# Side-chain changes in a minibinder against 4a-hydroxytetrahydrobiopterin dehydratase

The target was 4a-hydroxytetrahydrobiopterin dehydratase from an unclassified Ferrovum. Its binding site comprised one face of a helix, a neighboring strand edge and nearby loops.

Target sequence: MTQLLPLTDQDIAQALSQTLNNWSYVSQRLIRKWHTKNWLESMAVVNQISIIAEKEQHHPNLTIKYSEVIVELYTHDINAITRLDVILADAIEKDIQGIIN

Starting 90-residue minibinder: MEKEIEELLEIIKPGSEKGYDAYEKIVEIQYEAGVIDEKTYKQTMEAVKKAKEKGYSFKFAIVPPSDELEEVNPEFARKLNEFILKELLQ

Predicted starting complex, target first:
């Protein structure tokens, strides 16, 4: 499927300059960290990300810490970043903004 | 605290059944303690179970709740600490 093709570094840089300007491209992965005020907020963020991921039929690696949530995106099946990763990252950004002040 | 998270990450690596089981239990604890409502509980549990079935990976690190959590929701803090000590650090 066309969505499973690897994105070029230029495609990724463009996404980072536009809608994903709070994301990082590190070690062939898209990384986003949110600072949260406490464990309850971290869990609210993670729960919502899980719901969004199921809706988008694509899932991130998640790390949950006391005051931080870390999202790591890539398409495991081809070990590369694809349009599925960018689509999910965009959906997460839009939805999580309402949870974290 | 980051040292404790890194130790837990070694236990709950991507694709680990323990990682998915841990997340499910924490969602249950959130609901039992009144932290999330029934709609959120159901949606989250469905998402977690489907991710397990599809074999997606989770890295899940847990640290003990802060004193602030103890003041705001002591029942959730207590249940979470019990789960961490009993299930994830054994």
């Amino acid at each position: 499927m066309t969505q499973l093709l690897p994105l070029t570094d230029q495609d990724i840089a463009q996404a980072l300059s536009q809608t994903l300007n709070n994301w990082s491209y590190v070690s062939q992965r898209l990384i986003r960290k949110w600072h949260t005020k406490n464990w309850l907020e971290s869990m609210a963020v993670v729960n919502q990300i899980s719901i969004i991921a199921e809706k988008e039929q694509h899932h991130p690696n998640l790390t949950i810490k006391y005051s931080e949530v870390i999202v790591e995106l890539y398409t495991h099946d081809i070990n590369a970043i694809t349009r599925l990763d960018v689509i999910l990252a965009d959906a997460i950004e839009k939805d999580i903004q309402g949870i974290i002040n | 605290m980051e040292k404790e998270i890194e130790e837990l990450l070694e236990i709950i690596k991507p694709g680990s059944e323990k990682g998915y089981d841990a997340y499910e239990k924490i969602v249950e604890i959130q609901y039992e303690a009144g932290v999330i409502d029934e709609k959120t509980y159901k949606q989250t549990m469905e998402a977690v179970k489907k991710a397990k079935e599809k074999g997606y990976s989770f890295k899940f690190a847990i640290v003990p709740p802060s004193d602030e959590l103890e003041e705001v929701n002591p029942e959730f803090a207590r249940k979470l600490n019990e789960f961490i000590l009993k299930e994830l650090l054994q």

In the starting model, binder helices 1 and 2 lay against the target helix around M43, N47, S50 and E54. The binder's strand ran alongside target L62 and I64, while helices 3 and 4 reached target W39 and L40.

All structures were predicted, and every binding outcome was inferred from them rather than measured. Each variant was compared with the parent sequence, meaning the best design up to that point. Residues below belong to the binder unless identified as the target's.

## 1. Q43L and F60L

The Q43L/F60L variant ranked better than the start and became the parent sequence. Position 43 in helix 2 still touched target I51, and strand position 60 still touched target I64. Leucine may have matched the nonpolar isoleucine better than glutamine did, or fitted beside the target strand more easily than phenylalanine; the effects were not separated.

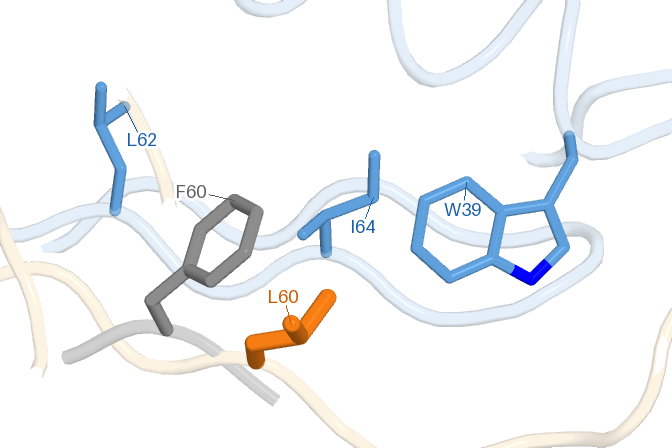
F60L is shown near target W39, L62 and I64, with the old side chain gray, the new one orange and target residues blue. Throughout, dashed lines are the polar contacts of just the one model drawn; the text counts only contacts that most of the models share.

## 2. A61L and E68M

Combining A61L with E68M was expected to reduce affinity greatly. Strand residue A61 had shared a backbone hydrogen bond with target I64 and touched target K65, while E68 in helix 3 hydrogen-bonded to target Y66. The variant could not be placed reliably, so crowding at the strand and loss of the polar contact remained only possible causes.

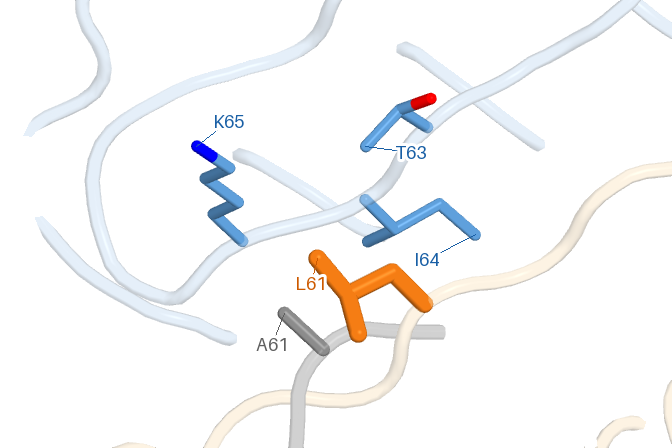
A61L is shown beside target T63, I64 and K65.

## 3. A47S and K50M

With A47S and K50M in helix 2, the design ranked far worse. A47 had rested against target S50 and E54, and K50 had also contacted that glutamate. No dependable binding geometry emerged. Adding a hydroxyl at a close contact, or removing a positive charge beside an acidic residue, may have been unfavorable.

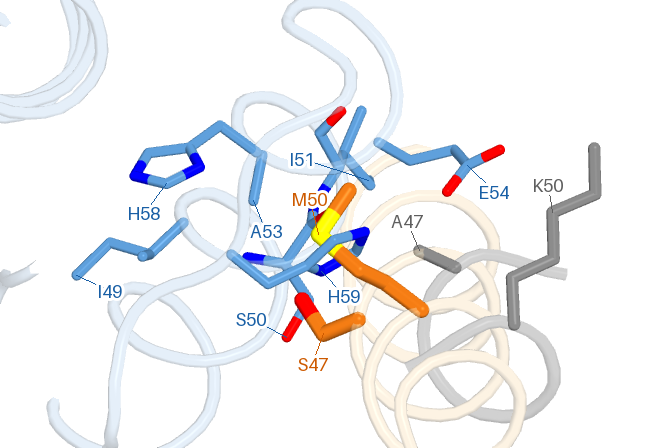
A47S and K50M are overlaid on the earlier pose near target S50, E54 and H59.

## 4. K50I and Y56I

The K50I/Y56I pair also ranked far worse. It replaced the lysine beside target E54 and the loop tyrosine against target H59, and the binder's placement became uncertain. Isoleucine offers neither a charge nor an aromatic ring, and either loss could have mattered.

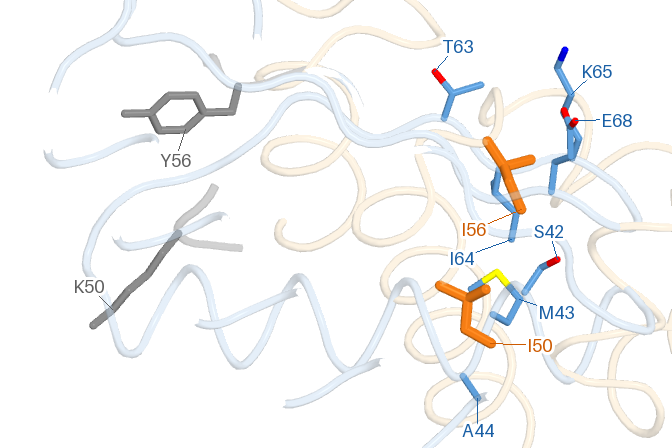
Y56I and K50I are overlaid on the earlier pose, with target M43, T63, I64 and K65 among the residues drawn.

## 5. K54F and S57L

Introducing K54F and S57L was expected to reduce affinity. K54 in helix 2 had only grazed target Q57, and phenylalanine found no consistent partner. On the strand, S57 had hydrogen-bonded to target N61, whereas leucine merely lay against it. This polar edge of the site seemed to offer little to hydrophobic side chains.

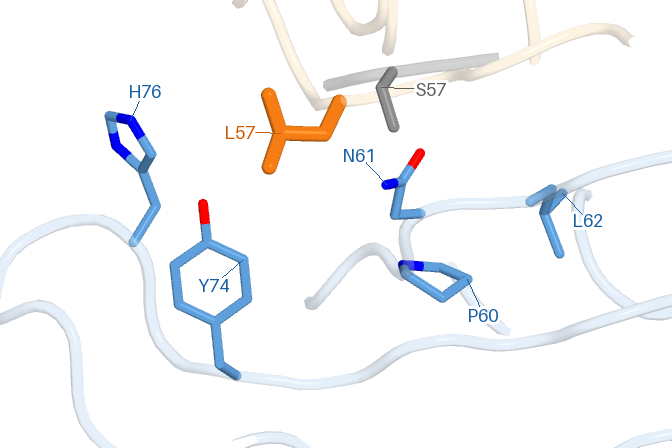
S57L is shown with target P60, N61 and L62.

## 6. T44I

T44I alone ranked better and was carried forward. In helix 2, threonine had contacted target N47; isoleucine kept that contact and also reached target S50. It preserves threonine's branching near the backbone while adding nonpolar surface, which probably filled the space more fully.

Elsewhere, K50 gained a hydrogen bond to target Q57 and contact with target H59, and the K54 backbone bonded to target H76. In exchange, Y23 lost its bond to the backbone of target V46, Q30 left target M43, and V35 left target L40, suggesting a small shift of the binder.

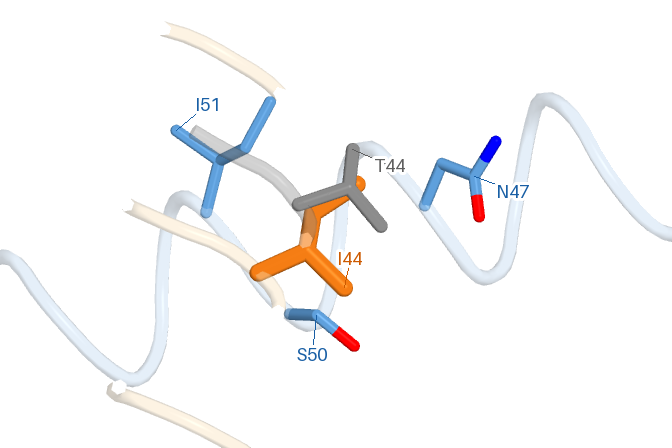
T44I is shown against target N47, S50 and I51.

## 7. I44M and L60F

The variant carrying I44M and the reversion L60F ranked far worse. I44 had met target N47 and S50, and L60 had met target I64, but their replacements could not be located with confidence. Because the starting design had accommodated F60, suspicion fell on the longer, flexible methionine, although it was not tested alone.

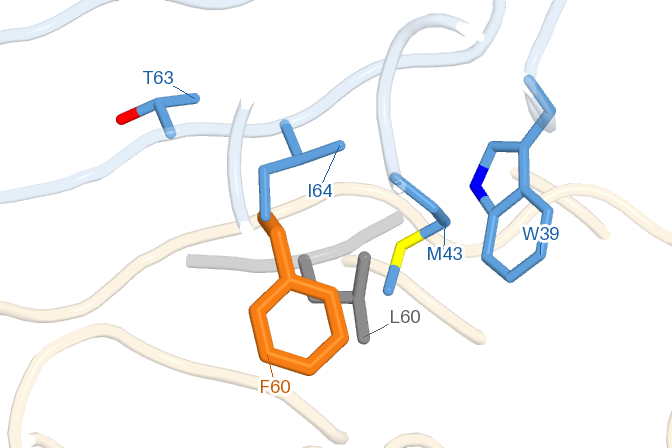
L60F is overlaid on the earlier pose near target W39, M43 and I64.

## 8. Y23I and Y56R

A large reduction in affinity was expected from Y23I with Y56R. In the parent sequence, Y23 in helix 1 lay over target M43 and V46 and hydrogen-bonded to target N47 and S50. Y56 nestled among target H59, P60, Y74 and H76, bonding to the backbones of the last two. The variant had no reliable pose, plausibly because neither replacement reproduced tyrosine's flat ring and terminal hydroxyl.

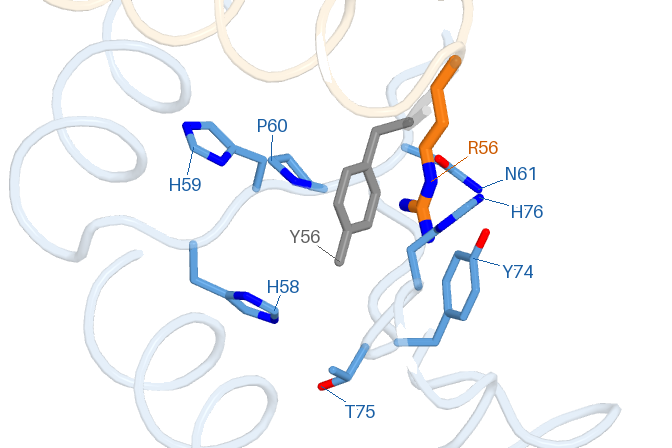
Y56R is overlaid on the earlier pose among target H59, P60, Y74 and H76.

## 9. K50Y and L80I

K50Y with L80I left the ranking about the same, and the parent sequence was retained. Tyrosine gave up lysine's salt bridge to target E54 and hydrogen bond to target Q57, instead lying along target Q57, H58 and H59. Y20 gained a hydrogen bond to target H59, while position 80 in helix 4 stayed against target W39. The new contacts may have offset those lost.

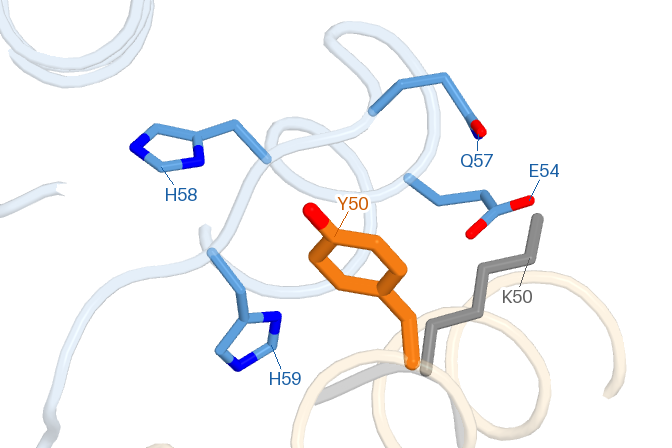
K50Y is shown beside target E54, Q57, H58 and H59.

## 10. Y56W and F58H

Together, Y56W and F58H ranked far worse. Y56 had occupied the niche around target H59 and H76, and strand residue F58 had covered target V46, L62 and I64. The new complex was too uncertain to interpret. A larger ring in the niche, or a polar histidine on the hydrophobic patch, could each have been disruptive.

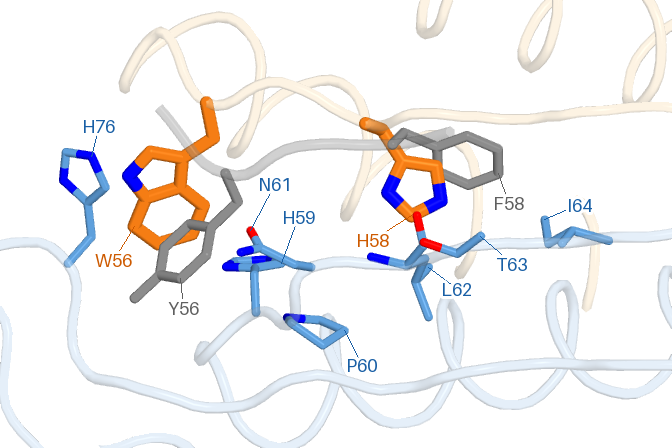
Y56W and F58H are overlaid on the earlier pose near target H59, L62, I64 and H76.

## 11. Y23K and L60Y

Y23K paired with L60Y was expected to reduce affinity sharply. Lysine removed the ring that had covered target M43 and V46, while tyrosine added bulk and a hydroxyl where L60 had met target I64. Burying either new polar group might have been costly, but no trustworthy arrangement was available to show this.

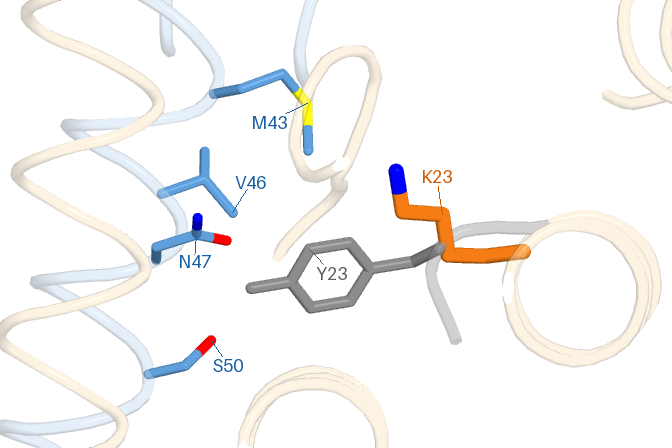
Y23K is overlaid on the earlier pose by target M43, V46, N47 and S50.

## 12. Y56W

On its own, Y56W ranked far worse. Tryptophan still touched target H59 but lost target P60, Y74 and H76, including the hydrogen bonds to the target backbone. K50 also parted from target Q57 and H59, and I26 from target W39. New contacts of Q30, I44 and S66 with target M43, I51 and Y66, respectively, did not compensate. The niche apparently favored tyrosine's size and hydroxyl, consistent with the earlier isoleucine and arginine variants.

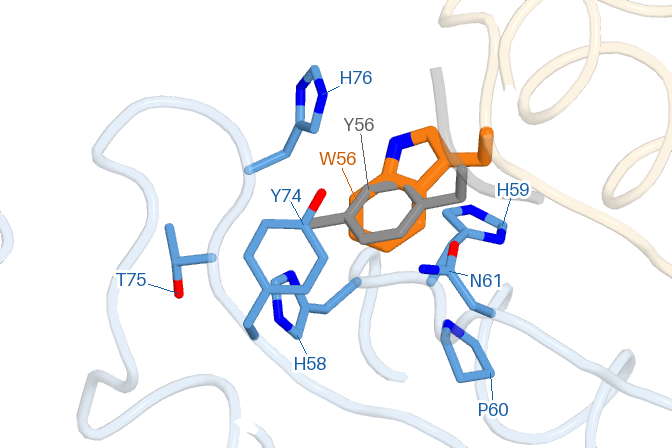
Y56W is shown among target H59, P60, Y74 and H76.

## 13. F76L

F76L was expected to leave affinity essentially unchanged and was not adopted. Phenylalanine in helix 4 had touched target W39 and L40, whereas leucine made no persistent target contact. That interaction therefore appeared to contribute little.

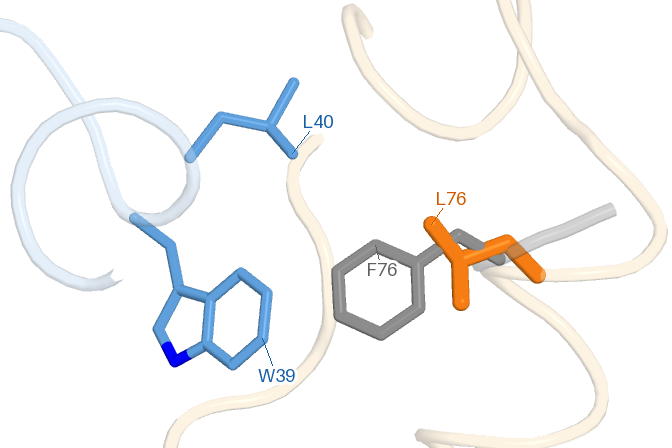
F76L is shown with target W39 and L40.

## 14. Y23W

The single mutation Y23W ranked far worse. The binder no longer had a well-defined position on the target. Tryptophan is aromatic but larger than tyrosine, and lacks the hydroxyl that had bonded to target N47 and S50. Alongside the isoleucine and lysine variants, this suggested a need for both tyrosine's shape and its hydrogen bonding.

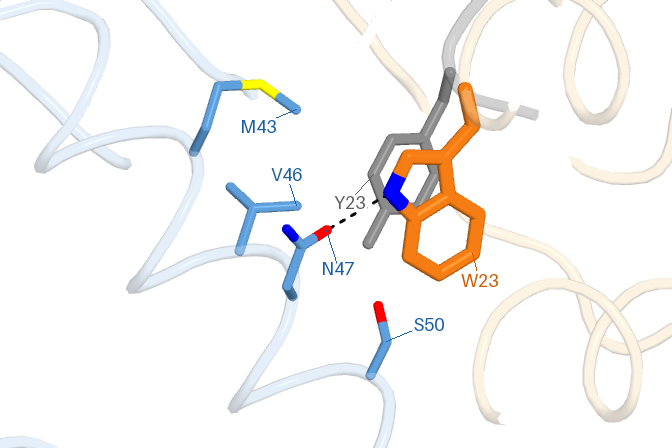
Y23W is shown with target M43, V46, N47 and S50.

## 15. I26P and I36A

Affinity was expected to fall substantially with I26P and I36A. I26 in helix 1 had leaned on target W39, while loop residue I36 only brushed target N47. The prediction gave no credible placement. Proline may have distorted the helix that also carried Y23, although alanine could have removed support within the binder.

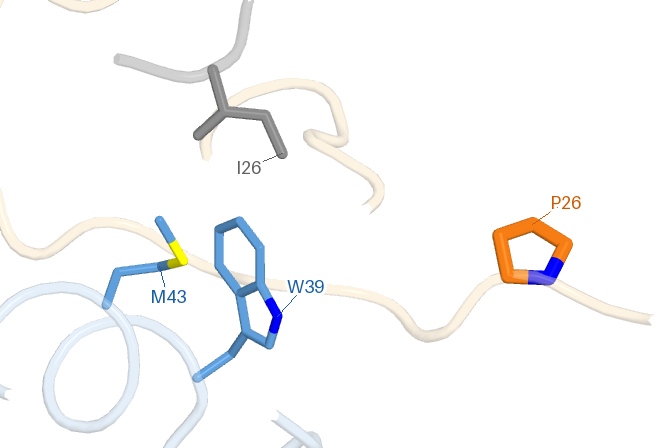
I26P is overlaid on the earlier pose near target W39 and M43.

## 16. F58L and V72L

The F58L/V72L variant ranked better and replaced the parent sequence. L58 stayed against target L62 and I64 but no longer reached target V46. Position 72 in helix 3 had no lasting target contact before or after, and E68 lost a hydrogen bond to target N38. The contacts did not explain the gain, which could have come from either mutation.

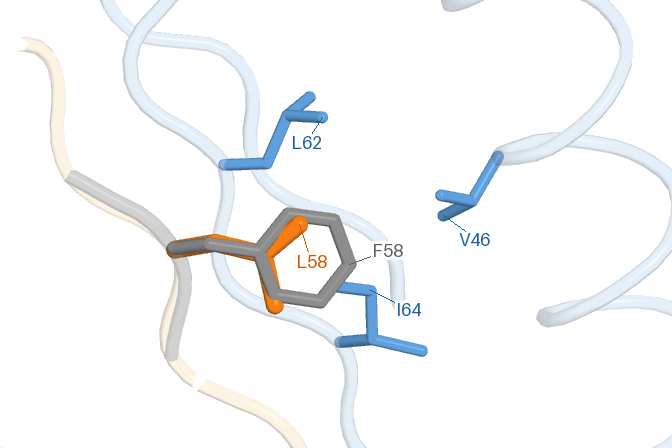
F58L is shown beside target V46, L62 and I64.

## 17. V27A and I44L

Pairing V27A with I44L produced a far worse ranking. V27 in helix 1 had made only marginal contact with target N47, while I44 sat against target N47 and S50. The variant's binding mode was unresolved. A preference for branching near the backbone at position 44 would fit threonine and isoleucine faring better than methionine and leucine, but V27A could also have been responsible.

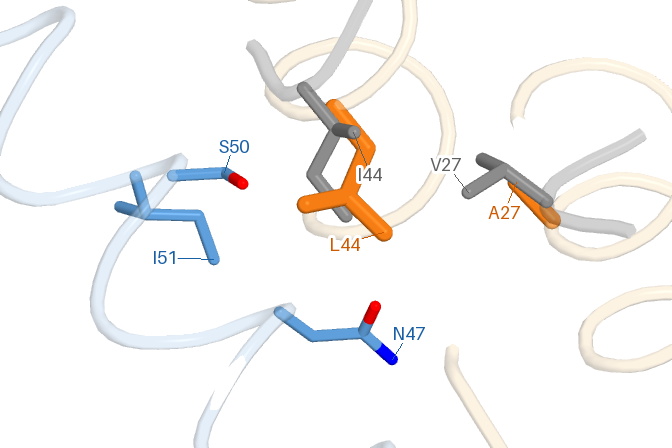
I44L and V27A are shown with target N47, S50 and I51.

## 18. K59E and A61E

The strand mutations K59E and A61E were expected to enhance affinity, and both were kept. E59 preserved the backbone pairing with target L62 and I64 and the contact with target T63. E61 retained backbone bonds to target W39 and I64, stayed against target K65, and added a hydrogen bond to the backbone of target Y66. Elsewhere, L9 reached target Y66 and L43 lost target I51.

The added bond may have helped, as may a more negative strand near target K65, although no salt bridge appeared there. Position 61 evidently had room for more than alanine, so size alone was unlikely to explain the A61L/E68M result.

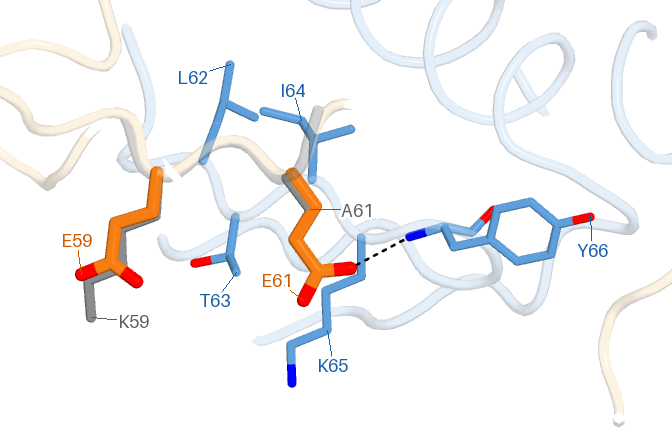
A61E and K59E are shown along target L62, T63, I64, K65 and Y66.

## Final design

Variant 18 was the best overall, carrying Q43L, T44I, F58L, K59E, F60L, A61E and V72L. It ranked far better than the start, and its interface was predicted with confidence.

Final sequence: MEKEIEELLEIIKPGSEKGYDAYEKIVEIQYEAGVIDEKTYKLIMEAVKKAKEKGYSLELEIVPPSDELEELNPEFARKLNEFILKELLQ

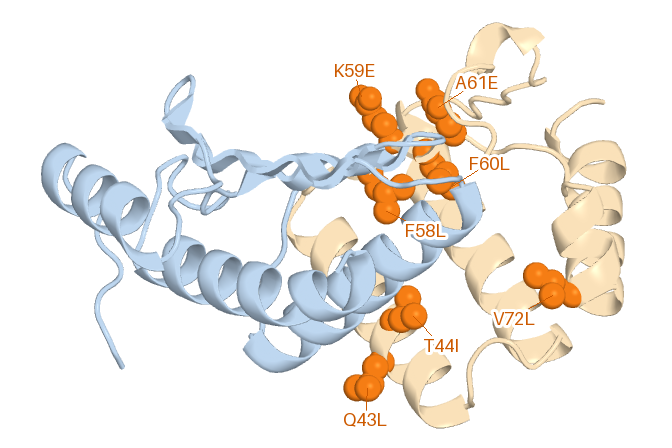
The final complex is shown with the target pale blue, the binder pale orange and side chains that differ from the start as orange spheres.

## What the predictions favored

The predictions favored tyrosine anchors at positions 23 and 56, the first against the target helix and the second among target H59, P60, Y74 and H76. Each combined ring packing with hydrogen bonds. In helix 2, isoleucine was preferred at position 44, beside target N47 and S50. The best design also kept a small A47, and lysines at 50 and 54 formed salt bridges with target E54 and D77, although a variant with tyrosine at 50 was tolerated.

Along the paired strand, the favored pattern was serine at 57 for target N61, leucines at 58 and 60 for the hydrophobic patch at target L62 and I64, and glutamates at 59 and 61 near target T63 and K65. These preferences all came from paired mutations.

The clearest change to avoid was replacing either anchor tyrosine, even with tryptophan. Paired variants also cautioned against proline in helix 1, methionine or leucine at 44, polar rings at 58 or 60, and purely nonpolar side chains at 50, 54 or 57.